Side-chain swaps in a nanobody against an HTH tetR-type domain-containing protein

The target is an HTH tetR-type domain-containing protein: MRAGLTTERVVRAGAELADEVGFDRVTVSEVARRFDVKVASLYSHVKSSQDLKIRIALFALEELAERVADALAGRAGKDALAAYANAYRDYARQHPGRADAARTRLDHETALASAGVRHSEMTRAILRGYDLAEPEQTHAVRLLGGVFQGYVSLEMSGSFSHSAPDPEVSWARVLDALDALLRNWPTDPAR

The starting nanobody, numbered sequentially along its chain: QVQLVESGGGMVQPGGSLRLSCAASGFTISDYVMSWVRRAPGKGPEWVSYIEPGDGRTIYADSVKGRFTISRDNAKNTLYLQMNSLKPEDTALYYCARLGDYGLIFLHYWGQGTQVTVSS

Predicted starting complex, target first:
């Protein structure tokens, strides 16, 4: 890459590097080396390696939102749940560094400026199928996030490689179980 | 169902004041981070201010510090934005937002917005 670098190109290169070497290893210096440019050229686009990492996280959230939106196309309930879950799993397998980046802790103002609105709309599409009121919606969202992240993280680390059945089979059974749980959400003991 | 309804926008001269309101239903506003976000014509969203649950710690964007005040009335389940010393640059559609957790799955809610126009 030569004169005429754009911030978008820098961030995309950082995302690609994250997939190759791990998100935790991405720095401005490494991106500069990959592009065969001076580090100073990159600093006109990003303020620090931490700034670059935040921008990669935002890029990954937007890219994932596009993937999920395509998969959701008019679905509700279990179909929407499965579409969202499968899109996330596929993204993480194809782009492990970006998936890690998407889990970056964002401060409130950064989160508000992120693709979070799109993700929220898609989360509501899933929840429409299950008739949950607050605070149960918040609890359910935390459950889903924990299961999706945990399963995929363990799968990608090789944790399921020494046993049958194939993790693909287990993933399908997990989605069935989550659907059943959401449809039969545990009631408040005070009910 | 969660709903956020903004009101109080309007046209005002530079140096004037407005108070925006956001009536919330379907949840308790003091349990969540509540925020004001604005979108000027042809621009992306810009956060303005937020108020944290519990103690109600407030944080403001540099562009509005000292001029805007975020507050809430828990009894009315209503969020407010007092805007003083308004400038033409404050012209925007102002949204009330409830932030969900960050991470893999987001559940943020937004209102439809209320227009603020600052002009002579």
């Amino acid at each position: 890459m030569r004169a005429g670098l754009t911030t978008e190109r820098v961030v995309r290169a950082g995302a690609e590097l994250a997939d190759e070497v791990g998100f935790d290893r991405v720095t401005v210096s490494e991106v500069a080396r990959r592009f065969d440019v001076k580090v100073a050229s990159l600093y006109s686009h990003v303020k620090s390696s931490q700034d670059l990492k935040i921008r990669i996280a935002l890029f990954a959230l937007e890219e994932l939102a596009e993937r999920v939106a395509d998969a959701l196309a008019g679905r509700a309930g279990k179909d929407a749940l499965a579409a969202y879950a499968n899109a996330y799993r596929d993204y993480a397998r194809q782009h492990p560094g970006r998936a890690d980046a998407a889990r970056t802790r964002l401060d409130h103002e950064t989160a508000l400026a992120s693709a979070g609105v799109r993700h929220s709309e898609m989360t509501r599409a899933i929840l429409r199928g299950y008739d949950l009121a607050e605070p149960e919606q918040t609890h359910a969202v935390r459950l889903l996030g924990g299961v999706f992240q945990g399963y995929v993280s363990l799968e990608m680390s090789g944790s399921f490689s020494h046993s049958a059945p194939d993790p693909e089979v287990s993933w399908a059974r997990v989605l069935d179980a989550l659907d059943a749980l959401l449809r039969n959400w545990p009631t408040d003991p005070a009910r | 169902q969660v709903q956020l309804v903004e009101s109080g926008g309007g046209m005002v001269q530079p140096g004037g004041s407005l108070r925006l309101s956001c009536a919330a239903s379907g949840f308790t506003i003091s349990d969540y981070v509540m925020s004001w976000v604005r979108r000027a014509p042809g621009k992306g969203p810009e956060w303005v201010s937020y108020i944290e649950p519990g103690d109600g710690r407030t944080i403001y964007a540099d562009s509005v510090k000292g001029r805007f005040t975020i507050s809430r009335d828990n009894a009315k389940n209503t969020l407010y934005l007092q805007m003083n010393s308004l400038k033409p640059e404050d012209t925007a559609l102002y949204y009330c937002a409830r932030l969900g957790d960050y991470g893999l799955i987001f559940l943020h809610y937004w209102g439809q917005g209320t227009q603020v126009t600052v002009s002579s």

Nothing here has been measured: every structure and every effect on binding is a computed prediction.

1. R98->N, in the binder's CDR3, is expected to give a weaker binder than the parent, meaning the best design so far. The arginine forms a salt bridge with target E134, whereas the asparagine variant cannot be placed on the target with confidence. Asparagine is shorter and neutral, so lost reach or charge may be the cost. The starting design stays the parent.

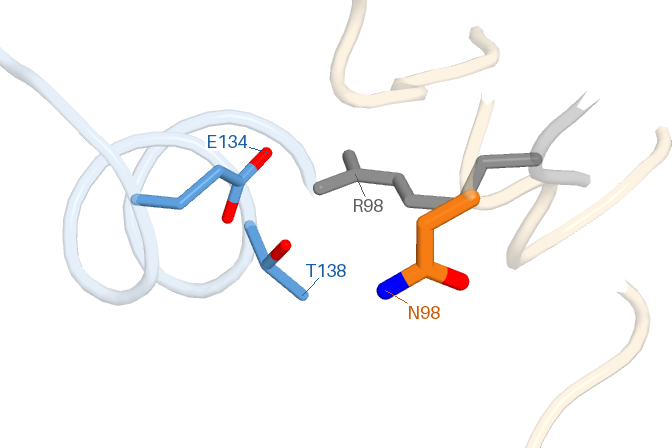
R98->N beside target E134 and T138, with the old side chain in gray, the new one in orange and target residues in blue. Here and below, any dashes link polar atoms that lie close in one sampled model; the text counts only contacts that most of the models share.

2. With Y109->Q, also in CDR3, computed binding goes down. The parent's tyrosine lies against target R124 and hydrogen-bonds to target Q137. Glutamine can make hydrogen bonds too, but it has no flat ring to lay along an arginine. That may be what is missing, although the variant's modelled position is too uncertain to show it. The swap is dropped.

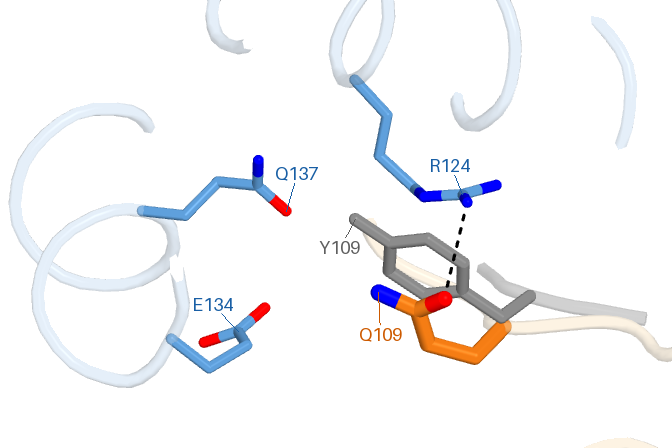
Y109->Q, shown with target R124, E134 and Q137.

3. V33->T, in CDR1, leaves computed binding about where it was. Valine and threonine share a branched shape, and both rest against target H108, which probably explains why the added hydroxyl is tolerated. Elsewhere, the binder's own H108 loses contact with target G116 at no evident cost. The parent keeps its valine.

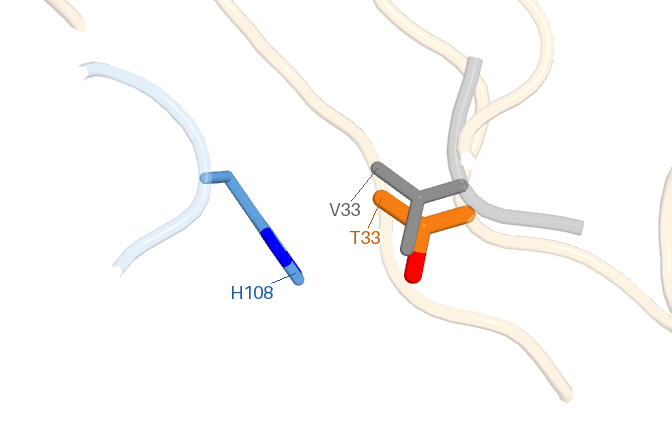
V33->T next to target H108.

4. G26->R, in CDR1, is predicted neither to stabilize nor to destabilize the complex. The glycine only grazes target E134, and the arginine does no more, despite a charge that could pair with a glutamate. This position seems too peripheral for the larger side chain to matter, and the swap is not kept.

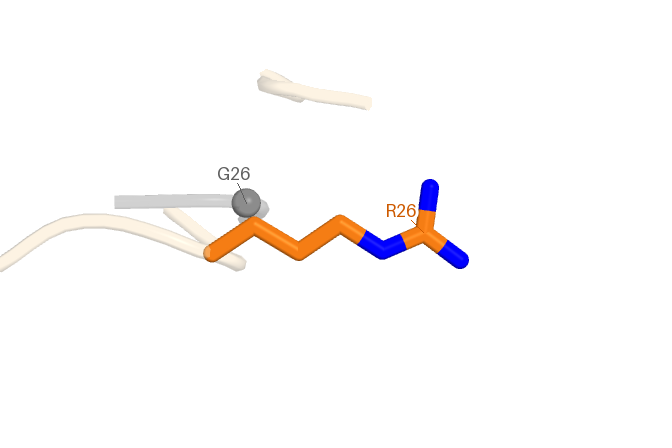
G26->R, with no target residue near enough to be drawn.

5. D101->K, in CDR3, is predicted to destabilize the complex. The parent's aspartate makes a salt bridge with target R142. No reliable arrangement emerges for the variant, but the likely problem is charge reversal: a lysine would bring one positive group near another where there had been an attractive pair. D101 stays.

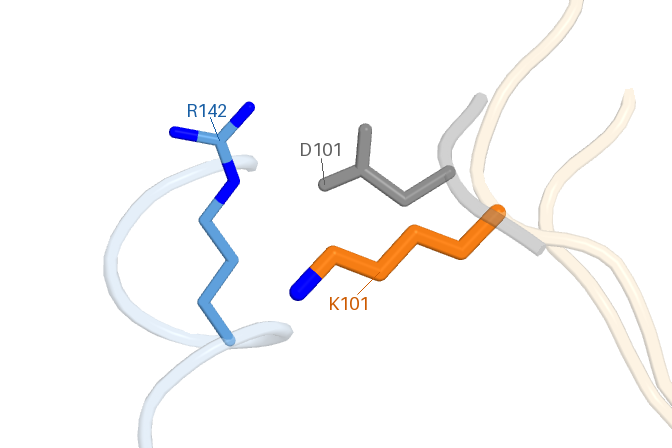
D101->K near target R142, with the variant laid onto the parent's pose.

6. After L104->P, in CDR3, the nanobody is expected to bind about as well as the parent. Leucine hydrogen-bonds through its backbone to target Y84 and touches target Y88, G145 and F148. Proline retains all of this except the F148 contact. A compact nonpolar ring appears to be enough here, but it brings no advantage and the parent is unchanged.

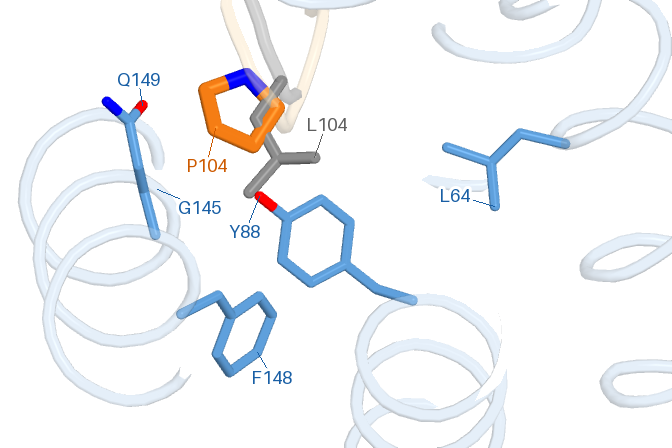
L104->P among target L64, Y88, G145, F148 and Q149.

7. H108->D, in the binder's CDR3, lowers computed binding. In the parent, this histidine sits against target G116 while its backbone hydrogen-bonds to target S120 and R124. Aspartate has the same backbone groups, so suspicion falls on its short, charged side chain, which is costly to shield from water. The variant has no dependable pose in which to check this idea, and it is set aside.

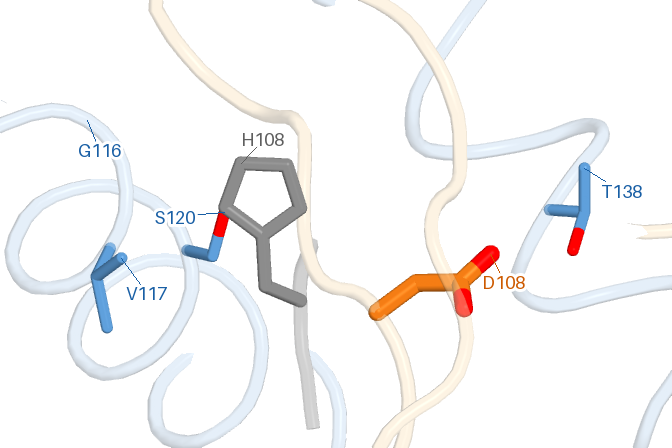
Binder H108->D with target G116, V117, S120 and T138.

8. R98->H, back at the start of CDR3, yields what is expected to be a weaker binder. As in round 1, a parent with a salt bridge to target E134 gives way to a variant whose placement is uncertain. Histidine is shorter than arginine and mostly uncharged at neutral pH. The two rounds together suggest that this parent benefits from length or positive charge here, and R98 remains.

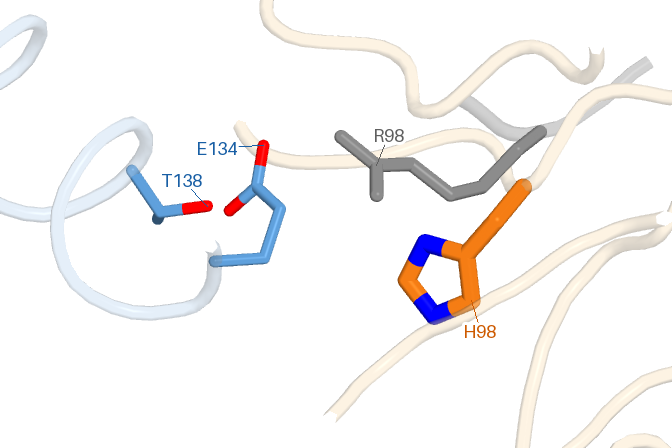
R98->H beside target E134 and T138.

9. Following L107->M, in CDR3, computed binding falls. The leucine nestles among target T123, R124, L127, Q137 and V141, while the contacts of the methionine cannot be read with confidence. Both residues are hydrophobic and similar in size, so shape is the more plausible difference: a flexible, unbranched chain may fill this site less firmly. The swap is discarded.

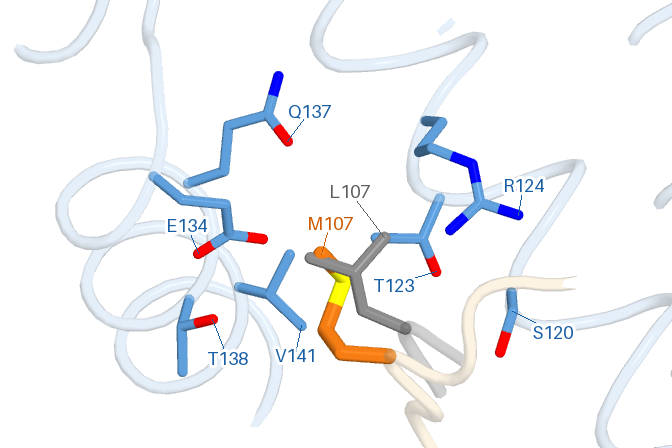
L107->M surrounded by target S120, T123, R124, E134, Q137, T138 and V141.

10. L99->F, in CDR3, makes the predicted complex less stable. The parent's leucine fits against target H108 and L112. A rigid phenyl ring may be too bulky for that space, but the prediction does not settle on a pose for the variant, so crowding is only a guess. The starting design is still the parent.

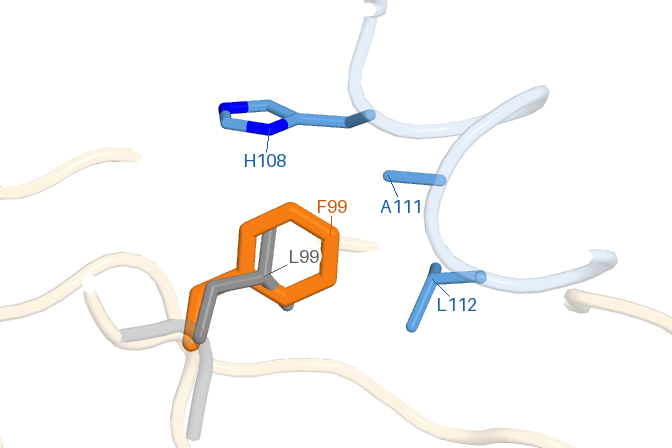
L99->F with target H108, A111 and L112.

11. F106->W, in CDR3, is expected to make a stronger binder. Phenylalanine touches target L61, G116 and H119 and makes a backbone hydrogen bond to target T123. Tryptophan keeps these and also reaches target L106, A111 and S120, which suggests that its double ring fills space the smaller ring leaves empty. Other binder residues adjust. Y102 leaves target R105 to lie against target L106 and hydrogen-bond to its backbone, framework P45 meets target A113, and L104 loses target F148. This variant becomes the parent.

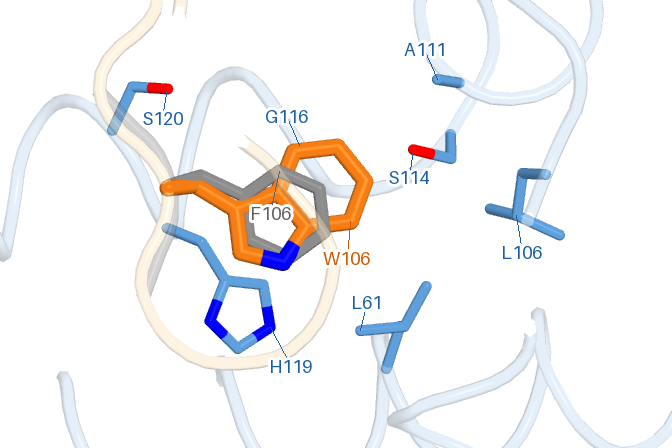
F106->W among target L61, L106, A111, S114, G116, H119 and S120.

12. With I105->L, the neighbouring CDR3 position, computed binding goes up. Both isomers contact target Y84, T123, L144 and F148, and in this model leucine gives up target V141 and G145. Elsewhere, binder Y109 gains a hydrogen bond to target E134, while binder L104 parts from target R103. These contacts do not clearly explain the gain. Moving the branch one carbon away from the backbone may simply suit this largely nonpolar pocket. The swap joins W106 in the parent.

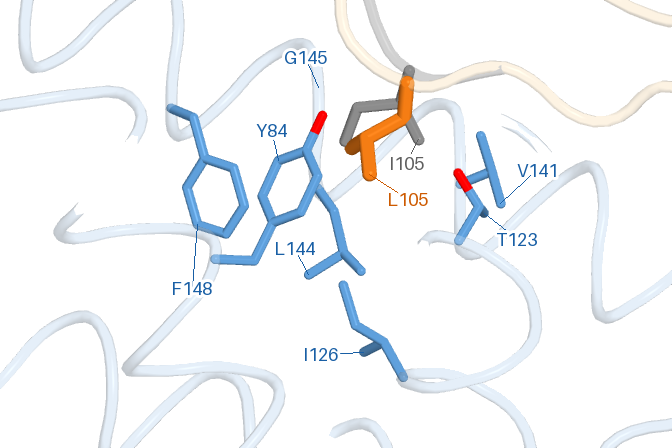
I105->L with target Y84, T123, I126, V141, L144, G145 and F148.

13. H108->F, in the binder's CDR3, is predicted to stabilize the complex. The backbone hydrogen bonds to target S120 and R124 persist, and the phenyl ring adds contacts with target A111 and L112. These seem to outweigh the loss of two recent additions, binder P45 against target A113 and the bond from binder Y109 to target E134. A preference for a nonpolar side chain would also account for the aspartate result in round 7. The parent now carries I105->L + F106->W + H108->F.

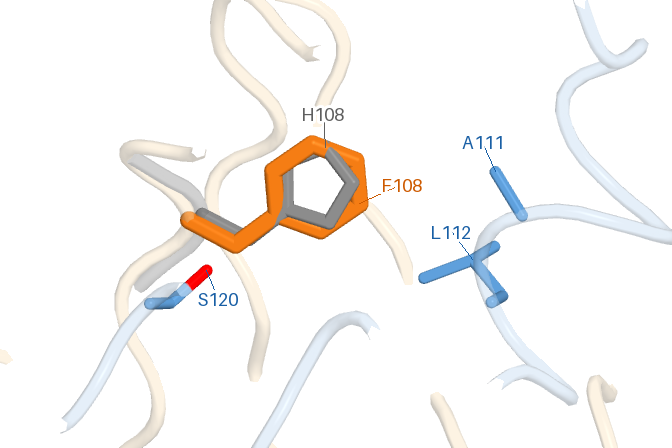
Binder H108->F beside target A111, L112 and S120.

14. W106->M, in CDR3, sends computed binding down. Methionine holds on to target L61, G116 and H119 and the backbone bond to target T123, but it falls short of target L106, A111 and S120. Binder Y102 also loses its bond to the backbone of target L106, and binder F108 loses target L112. New contacts from binder L105 and L107 evidently do not compensate. The breadth of the tryptophan ring seems to matter beyond hydrophobicity alone, and W106 is retained.

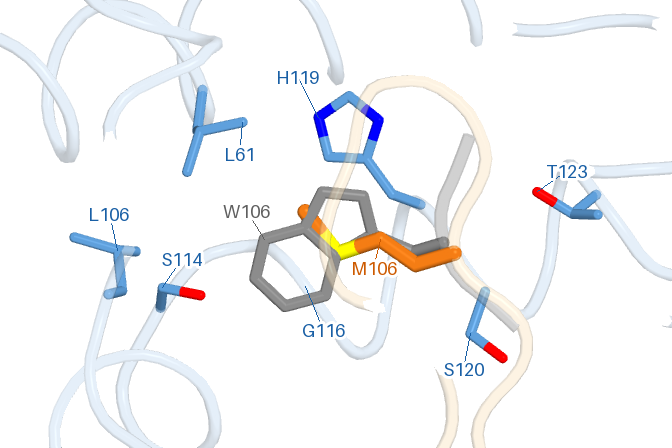
W106->M with target L61, L106, S114, G116, H119, S120 and T123.

15. L105->R, in CDR3, is expected to produce a much weaker binder. In the current parent, the leucine lies among target Y84, V141, L144 and F148. Arginine keeps only V141 from that group and instead meets target R142 and G145. It probably pays twice, by vacating a hydrophobic pocket and by approaching another positive charge. Gains elsewhere, including a hydrogen bond from binder Y32 to target E134, do not rescue it, and the parent stands.

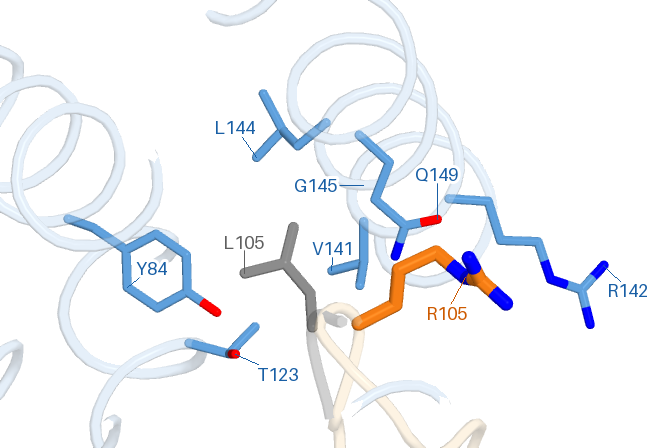
Binder L105->R among target Y84, T123, V141, R142, L144, G145 and Q149.

16. With W106->A, in CDR3, computed binding drops sharply. Alanine still touches target G116 and H119 and keeps the backbone bond to target T123, but target L61, L106, A111 and S120 are beyond its reach. Nearby, the backbone bond to target Y84 passes from binder L104 to L105. The series at position 106 points to space filling: tryptophan fares best, phenylalanine and methionine fall behind, and a lone methyl group falls far behind. The parent keeps W106.

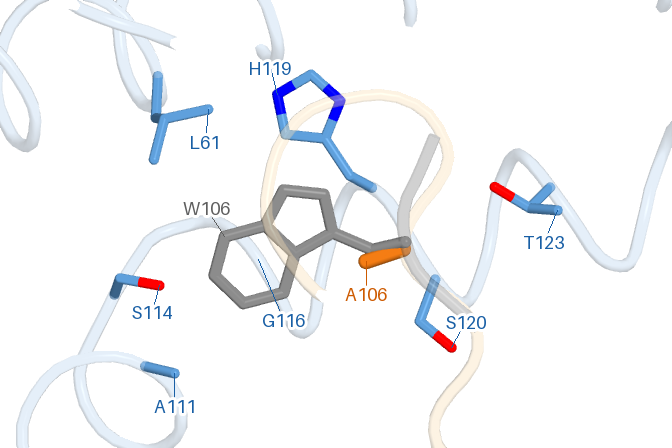
W106->A with target L61, A111, S114, G116, H119, S120 and T123.

17. L105->N, in CDR3, is predicted to destabilize the complex severely. Asparagine abandons leucine's partners, target Y84, V141, L144 and F148, and touches only target R142. Binder L104 loses its backbone bond to target Y84, and binder Y102 trades its bond to target L106 for one to target H108. Because asparagine is neutral and close to leucine in size, polarity is the likely fault it shares with arginine. The swap is not carried forward.

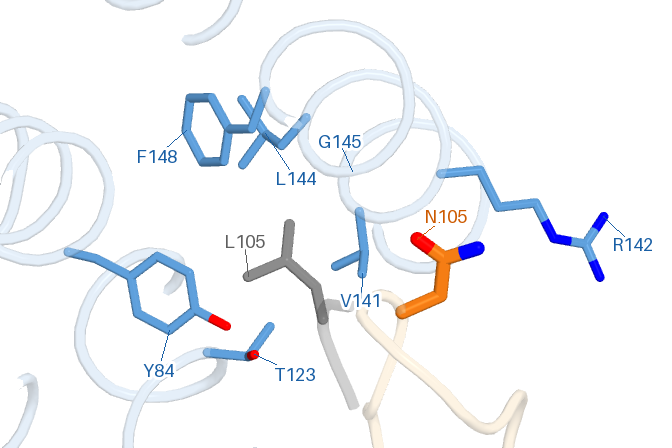
L105->N among target Y84, T123, V141, R142, L144, G145 and F148.

18. L107->W, in CDR3, raises computed binding. In this parent the leucine touches only target Q137 and V141. Tryptophan extends to target T123, R124, L127 and T138 as well, and the residue hydrogen-bonds to target E134 and T138. A broad, rigid ring with a polar NH plausibly suits this mixed surface in a way that the methionine of round 9 does not. Binder R98 loses its salt bridge to target E134 as binder Y109 regains a hydrogen bond to it, so the bridge appears dispensable in this setting. Binder P45 and L105 recover contacts with target A113 and G145, respectively, while binder L104 loses its backbone bond to target Y84. The swap is kept.

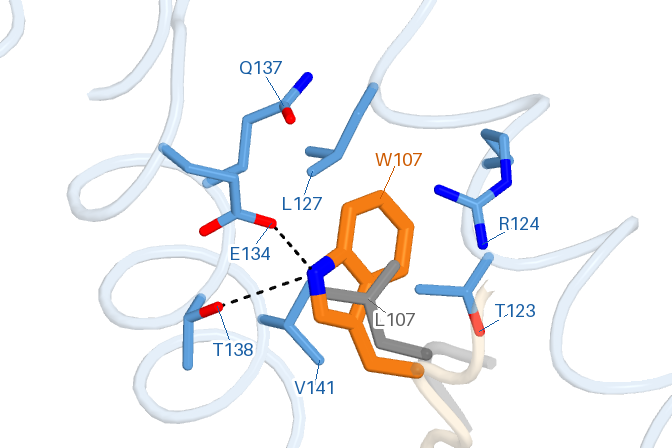
L107->W with target T123, R124, L127, E134, Q137, T138 and V141.

The best design overall carries I105->L + F106->W + L107->W + H108->F. Its interface is modelled with confidence, and it is expected to be a far stronger binder than the starting nanobody.

Its sequence is: QVQLVESGGGMVQPGGSLRLSCAASGFTISDYVMSWVRRAPGKGPEWVSYIEPGDGRTIYADSVKGRFTISRDNAKNTLYLQMNSLKPEDTALYYCARLGDYGLLWWFYWGQGTQVTVSS

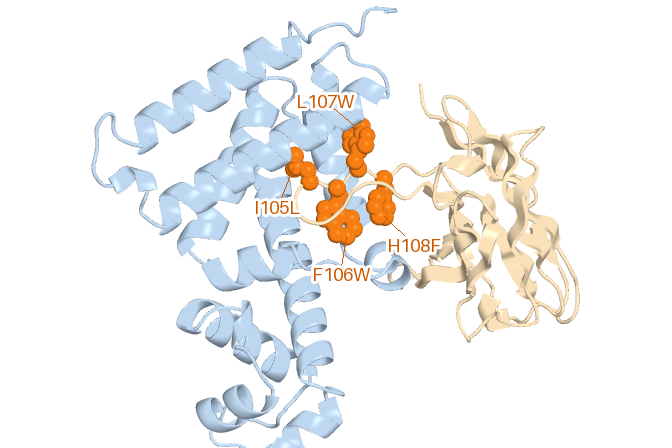
The whole final complex, with the target in pale blue, the binder in pale orange and the side chains that differ from the start as orange spheres.

For this target, the predictions favor a run of hydrophobic CDR3 side chains at binder positions 105 to 108, each matched to its own patch of a mostly helical surface. Position 105 does best with leucine, in the pocket formed by target Y84, V141, L144 and F148. Position 106 favors tryptophan, broad enough to span target L61, L106, A111 and S120. Position 107 also favors tryptophan, which combines packing near target L127 and V141 with hydrogen bonds to target E134 and T138. At position 108, phenylalanine covers target L112 while its backbone bonds to target S120 and R124.

Around this core, the predictions favor keeping binder D101 opposite target R142, binder Y109 against target R124 and Q137, and binder L99 against target H108 and L112. Arginine is the best of the residues tried at binder position 98, although the final model lacks its salt bridge. The swaps tried at binder positions 26, 33 and 104 make little difference. The changes most to avoid are a polar or charged residue at 105 and a very small one at 106. Computed binding also suffers from charge reversal at 101, aspartate at 108, glutamine at 109 and methionine at 106 or 107. Extra bulk seems to help only where the target has room for it, since a larger ring is favored at 106 and 107 but phenylalanine is disfavored at 99.